A nanobody against a diguanylate cyclase domain

The surface this nanobody covered was a largely hydrophobic stretch along two helices, together with a neighboring strand and a loop carrying charged side chains. It belonged to a diguanylate cyclase domain-containing protein from Gammaproteobacteria. All structures and outcomes here came from computation, and none was measured in an experiment.

The target sequence: AHDSLTGLPNRVTFNELLDQSIKLARRDQSKCAVLFIDLDRFKIINDSLGHAAGDLLLVETSRRLRACLAESDVVARFGGDEFVVILN

The starting nanobody: QVQLVETGGGLVQAGGSLRLSCAASGNIFSIILMGWFRQAPGKQRELVAAIAINGITVYADSVKGRFTISRDNTKGSVYLQMNSLKPEDTAVYYCAAVSATGITDFDDYWGRGTQVTVSS

A model of the two together, with the target as the first chain:
Amino acid sequence: AHDSLTGLPNRVTFNELLDQSIKLARRDQSKCAVLFIDLDRFKIINDSLGHAAGDLLLVETSRRLRACLAESDVVARFGGDEFVVILN
Amino acid sequence: QVQLVETGGGLVQAGGSLRLSCAASGNIFSIILMGWFRQAPGKQRELVAAIAINGITVYADSVKGRFTISRDNTKGSVYLQMNSLKPEDTAVYYCAAVSATGITDFDDYWGRGTQVTVSS
């Protein structure tokens, strides 16, 4: 399942992908990392510009996060302004 | 680091049209979202329309089909074409921008506003 606003994996899909990344890292004797990301000032901006504008900001943020990561890396949105990344 | 200046407000008869312009200066390439907001006396400021750098737009329900937002990313300008104006559109119209100072760090900037008055 995916987040309807951004198209990113949701929490459920993220957990499945993380489990897979951990299993692969153990098999290959390598490591992966998980990053938790909150947007600075999102609540303030959302309150001043409204939810519709805030949604545009979230969509743009998801695009920017995806663009700075490798194809093997995972970015997901858990809700609100929370994003989580797996670096493989 | 971003300054916004609105122009194009004024007095117009109901049914008429008006075009607002907003010019951004400063670090205009950091802007990822621009929009128009309005505030009538005694009311809260509300979103009218916004446009993201990728061209996706949103509109308040009250203006859909009558107002059109557009953006010139090369000039850092945003425009609001207001058609079929009604007395209830009377308000001060503010230009706003969201600037990205990092991937997850944002600041908002606001113009001083321009008065739009629609007479019956």
């Amino acid at each position: 399942a995916h987040d309807s606003l951004t198209g990113l994996p949701n929490r459920v899909t993220f957990n499945e992908l993380l489990d897979q990344s951990i299993k692969l890292a153990r098999r290959d004797q390598s490591k992966c990392a998980v990053l938790f990301i909150d947007l600075d000032r999102f609540k303030i901006i959302n309150d001043s510009l409204g939810h519709a504008a805030g949604d545009l900001l979230l969509v743009e943020t998801s695009r920017r996060l995806r663009a700075c990561l490798a194809e093997s890396d995972v970015v997901a949105r858990f809700g609100g302004d929370e994003f989580v990344v797996i670096l493989n | 680091q971003v300054q916004l200046v609105e122009t194009g407000g004024g007095l117009v008869q109901a049914g008429g049209s008006l075009r607002l312009s907003c010019a951004a200066s400063g670090n205009i390439f950091s802007i990822i979202l621009m929009g128009w907001f309005r505030q009538a006396p005694g009311k809260q400021r509300e979103l009218v329309a916004a446009i993201a750098i990728n061209g996706i737009t949103v509109y308040a329900d009250s203006v859909k089909g009558r107002f059109t937002i557009s953006r010139d990313n090369t000039k850092g300008s945003v425009y609001l074409q207001m058609n079929s104006l009604k007395p209830e559109d009377t308000a001060v119209y503010y230009c706003a921008a969201v600037s990205a100072t990092g991937i997850t760090d944002f600041d908002d900037y606001w113009g001083r506003g321009t008065q739009v008055t629609v007479s019956s």

Residues are numbered sequentially along each chain, not by an antibody scheme. Each design was made from, and compared with, the best one so far, called the working design.

With serine in place of Phe106 in the binder's CDR3, predicted association was disfavored relative to the starting design. The phenylalanine had rested against the target's Leu39, Ile45 and Leu57, while its backbone hydrogen-bonded to Arg41. No reliable pose emerged with serine, which was probably too small and polar for that hydrophobic patch. Phe106 stayed.

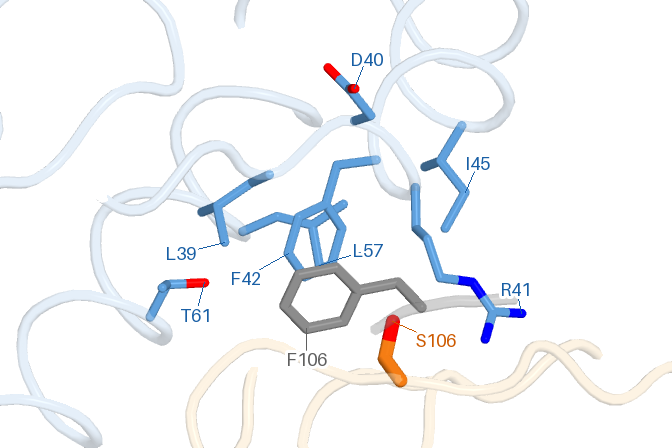
Serine in place of Phe106 near the target's Leu39, Ile45 and Leu57, with the old side chain gray, the new one orange and target residues blue. Here and below, any dashes link polar atoms that lie close in one sampled model; the text counts only contacts that most of the models share.

When it came to valine in place of Leu33 in CDR1 and glycine in place of Asp108 in CDR3, predicted binding got worse. The leucine had touched the target's Ala53 and Leu56, and the aspartate had made a salt bridge to its Arg41 and a hydrogen bond to Ser48. The complex could not be modeled with confidence, and either shortened side chain may have been responsible. Neither was kept.

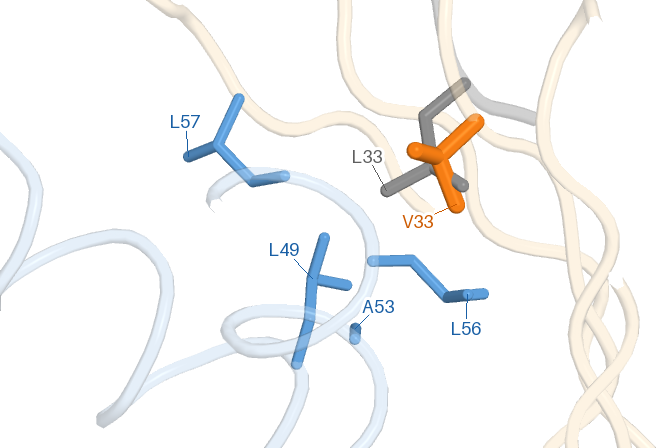
Valine in place of Leu33, with the target's Ala53 and Leu56.

When arginine in place of Ile53 in CDR2 was modeled, the complex was essentially unaffected. Both side chains only grazed the target's Glu60, so the opposite charges formed no salt bridge, and the binder's Asp108 lost its hydrogen bond to the target's Ser48. The isoleucine remained.

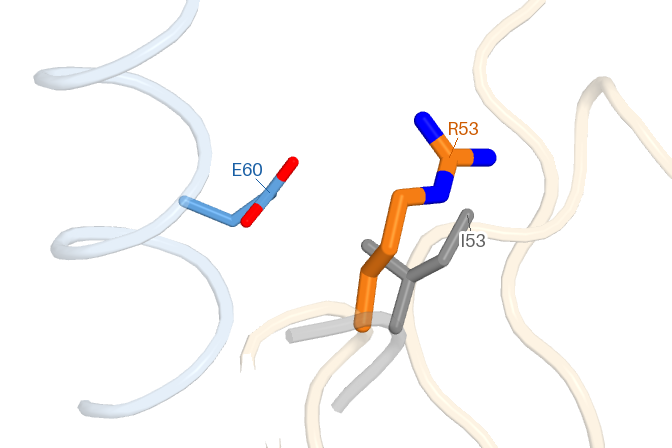
Arginine in place of Ile53, with the target's Glu60.

With arginine in place of Ile56, also in CDR2, the complex was predicted to form more readily. Old and new side chains both leaned on the target's Leu56, as arginine's hydrocarbon stem allows, so the contacts did not explain the gain. This became the working design.

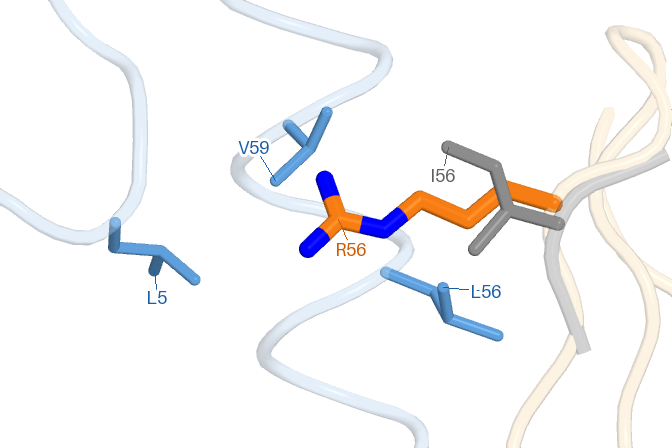
Arginine in place of Ile56, with the target's Leu56 and Val59.

Applied to the working design, proline in place of Ala100 and threonine in place of Phe106, both in CDR3, strongly disfavored predicted binding. No trustworthy pose was found. The alanine had only brushed the target's Arg64, but proline could have distorted the loop, and threonine, like serine, may have left the patch at the target's Leu39, Ile45 and Leu57 underfilled. Both were dropped.

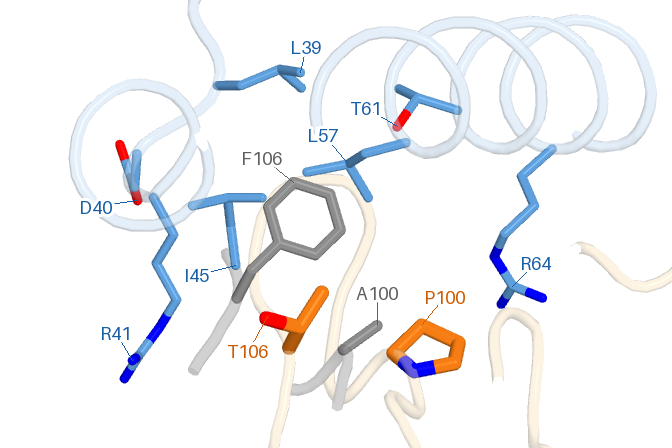
Threonine in place of Phe106 and proline in place of Ala100, with the target's Leu39, Ile45, Leu57 and Arg64.

For the binder carrying asparagine in place of Asp105 in CDR3, predicted association was on par with the working design. The aspartate had sat near a like charge, the target's Asp40, and the neutral amide hydrogen-bonded to it instead. That apparently sensible exchange brought no clear benefit and was not adopted.

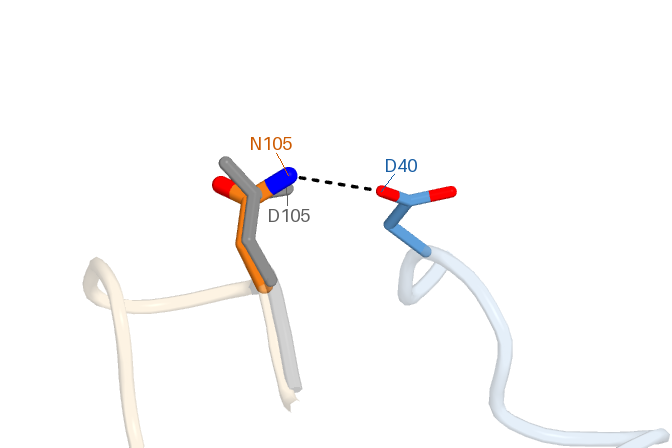
Asparagine in place of Asp105, with the target's Asp40.

As for tryptophan in place of Leu33 in CDR1 and serine in place of Gly102 in CDR3, predicted binding got much worse. The model gave no dependable pose. Tryptophan may have crowded the target's Ala53 and Leu56, or serine may have disturbed the backbone through which glycine hydrogen-bonded to the target's Arg64. The pair was discarded.

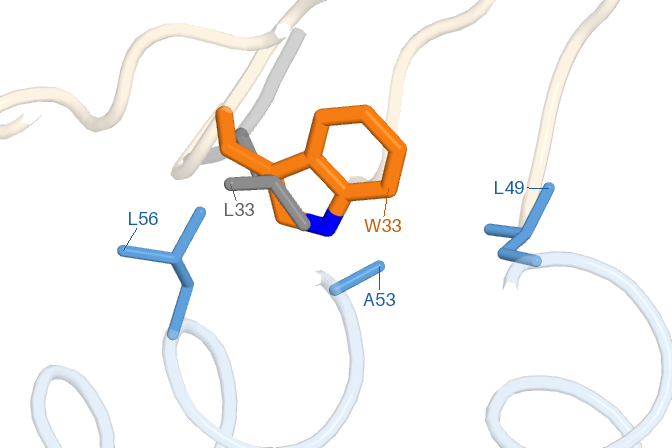
Tryptophan in place of Leu33, with the target's Ala53 and Leu56.

When tyrosine in place of Thr104 in CDR3 was modeled, the stability of the complex hardly changed. Threonine had contacted the target's Ile37 and Leu39 and made a backbone-to-backbone hydrogen bond with Asp40. Tyrosine retained only the Ile37 contact, and why this cost so little was unclear. Thr104 stayed.

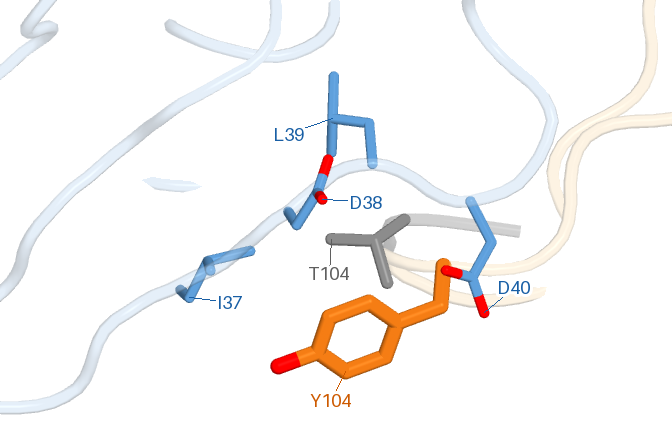
Tyrosine in place of Thr104, with the target's Ile37, Leu39 and Asp40.

Upon putting leucine in place of Asp105 in CDR3, the modeled complex formed more readily. Leucine lay against the target's Asp40 where like charges had met, although the binder's Ile32, Leu33 and Thr104 lost touch with the target's Glu60, Ala53 and Ile37, respectively. Since asparagine had also removed the charge without a gain, nonpolar packing probably contributed. Leu105 joined the working design.

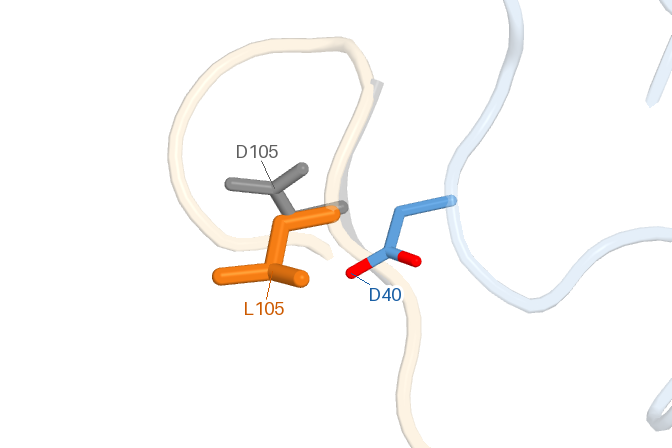
Leucine in place of Asp105, with the target's Asp40.

Together, threonine in place of Asn54 in CDR2 and leucine in place of Phe106 in CDR3 favored predicted binding. Threonine kept asparagine's contact with the target's Arg63 and added packing and a hydrogen bond to Glu60. Leucine preserved the ring's contacts and also reached the target's Phe42, suggesting that this patch did not require an aromatic residue. Nearby contacts shifted too, and neither substitution could be credited alone. Both were carried forward.

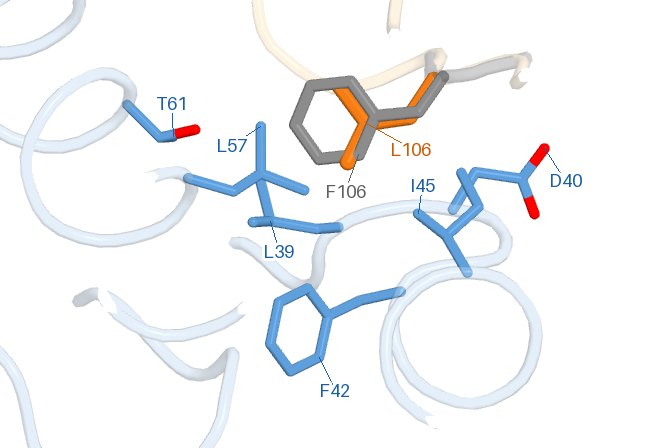
Leucine in place of Phe106, with the target's Leu39, Phe42, Ile45 and Leu57.

For the binder carrying proline in place of Ile53 in CDR2 and leucine in place of Asp108 in CDR3, predicted association was favored over the working design. Proline settled against the target's Glu60, which isoleucine had scarcely reached, while the binder's Thr54 lost its hydrogen bond there. Leucine gave up the salt bridge to the target's Arg41, kept a contact with Ile45 and added Leu49. Closer packing may have outweighed the polar losses, though each substitution's share was unknown. Both entered the working design.

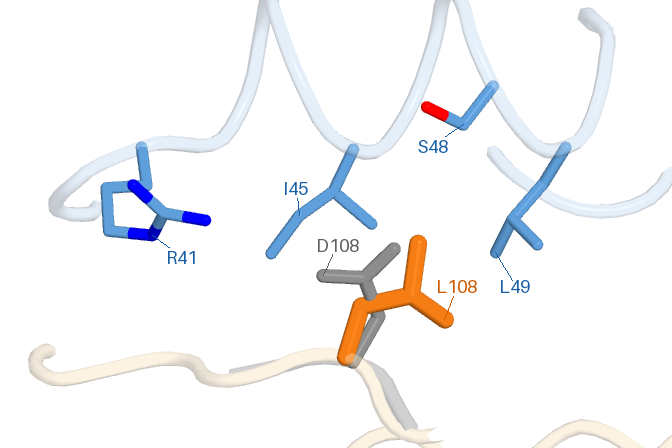
Leucine in place of Asp108, with the target's Arg41, Ile45 and Leu49.

Turning to tryptophan in place of Ile103 in CDR3, predicted binding got worse. The ring met the same target residues as isoleucine, Arg64, Leu65 and Cys68, but its bulk seemed to displace its neighbors. The binder's Gly102 lost its hydrogen bond to the target's Arg64, and Thr104 came away from the target's Leu39. Ile103 was retained.

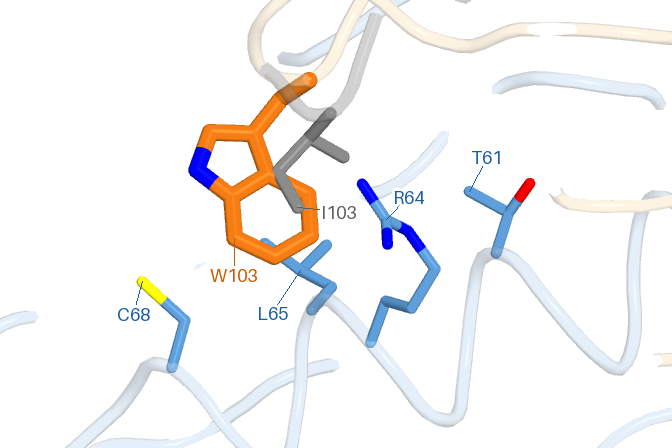
Tryptophan in place of Ile103, with the target's Arg64, Leu65 and Cys68.

When serine alone in place of Leu33 in CDR1 was modeled, the complex was greatly destabilized, with no credible pose. Serine was presumably too short to cover the target's Ala53 and Leu56 as leucine had. It was set aside.

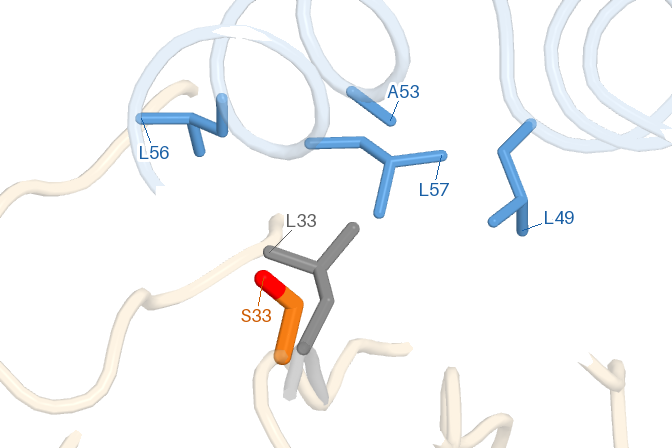
Serine in place of Leu33, with the target's Ala53 and Leu56.

With serine in place of Ile32 in CDR1 and isoleucine in place of Leu108 in CDR3, the complex was predicted to form far less readily. Ile32 had lain against the target's Leu57 and Arg64, and Leu108 against its Ile45 and Leu49. Without a reliable pose, lost bulk at one site could not be separated from altered branching at the other. Neither was adopted.

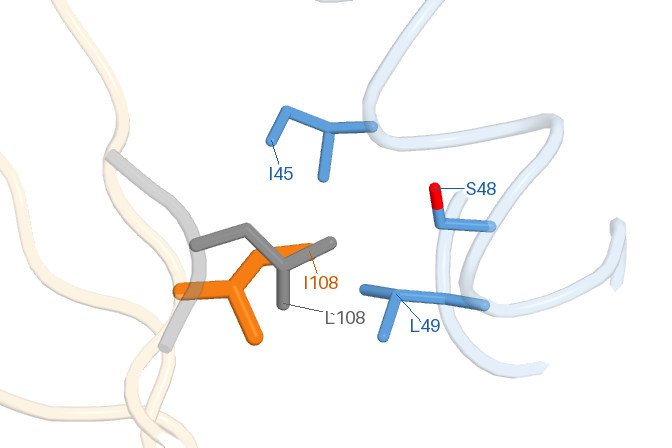
Isoleucine in place of Leu108, with the target's Ile45 and Leu49.

Applied to the working design, glutamate in place of Leu33 in CDR1 was roughly neutral for predicted binding. It gave up the target's Ala53 but still touched Leu56, and it both contacted Leu57 and hydrogen-bonded to that residue's backbone. Set beside serine, this suggested that reach mattered more here than being strictly hydrophobic. Leu33 stayed.

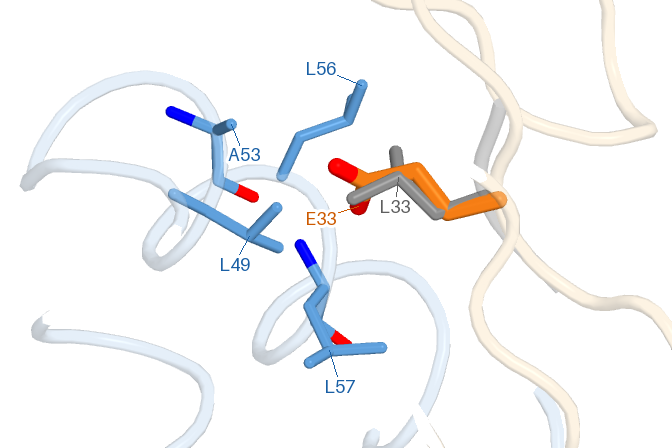
Glutamate in place of Leu33, with the target's Ala53, Leu56 and Leu57.

For the binder carrying leucine in place of Ile32 in CDR1 and isoleucine in place of Val98 in CDR3, predicted association was disfavored relative to the working design. Both kept their old partners, with leucine adding the target's Glu60 and isoleucine adding its Ile45 and Leu49. However, the binder's Arg56, Gly102 and Trp110 lost their links to the target's Val59, Arg64 and Leu49, respectively. Local gains may have shifted the overall fit, and the pair was dropped.

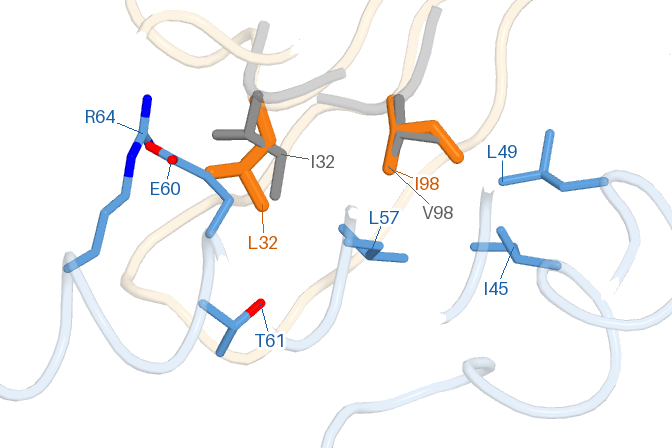
Leucine in place of Ile32 and isoleucine in place of Val98, with the target's Ile45, Leu49, Leu57 and Glu60.

When it came to valine in place of Arg56 in CDR2, predicted binding stayed about where it was. Arginine by then touched the target's Leu56 and Val59, and valine touched only Leu56. Positive charge thus seemed inessential, leaving arginine's earlier advantage over isoleucine unexplained. Arg56 remained.

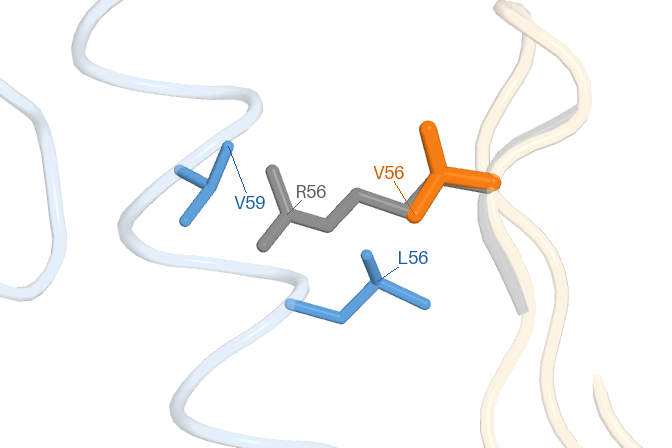
Valine in place of Arg56, with the target's Leu56 and Val59.

When alanine in place of Ile103 and glycine in place of Asp107 were modeled together in CDR3, the complex was destabilized. Alanine held on to the target's Leu65 but lost Arg64 and Cys68, while glycine, like aspartate, only skimmed Arg41 and Ile45. Among other shifts, the binder's Thr104 lost the target's Leu39 and its backbone bond to Asp40. The alanine looked the likelier cause, but it was not tested alone. Neither was kept.

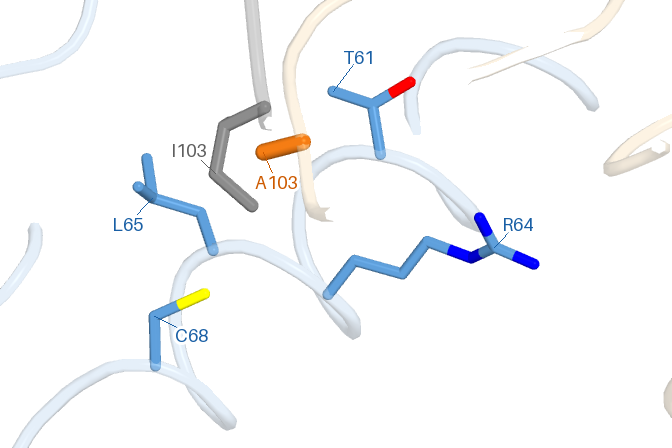
Alanine in place of Ile103, with the target's Arg64, Leu65 and Cys68.

The best design overall carried Pro53, Thr54, Arg56, Leu105, Leu106 and Leu108. It was predicted to bind far better than the starting nanobody, though its interface was modeled with only moderate confidence.

Its sequence: QVQLVETGGGLVQAGGSLRLSCAASGNIFSIILMGWFRQAPGKQRELVAAIAPTGRTVYADSVKGRFTISRDNTKGSVYLQMNSLKPEDTAVYYCAAVSATGITLLDLYWGRGTQVTVSS

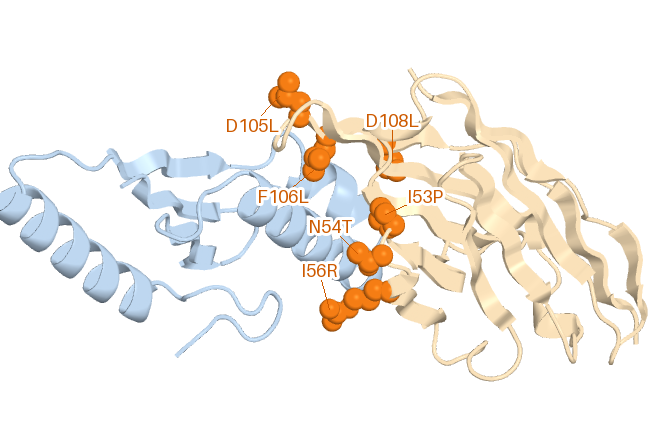
The final complex, with the target pale blue, the binder pale orange and the side chains that differ from the start as orange spheres.

The predictions favored a binder that covered this target with well-fitted, mostly nonpolar side chains. In CDR3, that meant a sizable hydrophobic residue at 106 against the target's Leu39 and Ile45, leucine at 105 beside its Asp40, and isoleucine at 103 against its Arg64, Leu65 and Cys68. The binder's Gly102 and Thr104 supplied backbone hydrogen bonds, and its framework Phe37 and Trp110 covered the target's Leu49. In CDR1, position 33 suited the reach of leucine or glutamate toward the target's Leu56, a residue also met by arginine or valine at binder position 56. Pro53, Thr54, Leu106 and Leu108 were favored only as parts of paired substitutions.

The predictions argued against small polar side chains at binder positions 33 and 106, against tryptophan at 103, and, less firmly, against changing Ile32. They also suggested caution about judging a substitution by its own contacts, since a new hydrogen bond or extra packing did not always improve the modeled complex.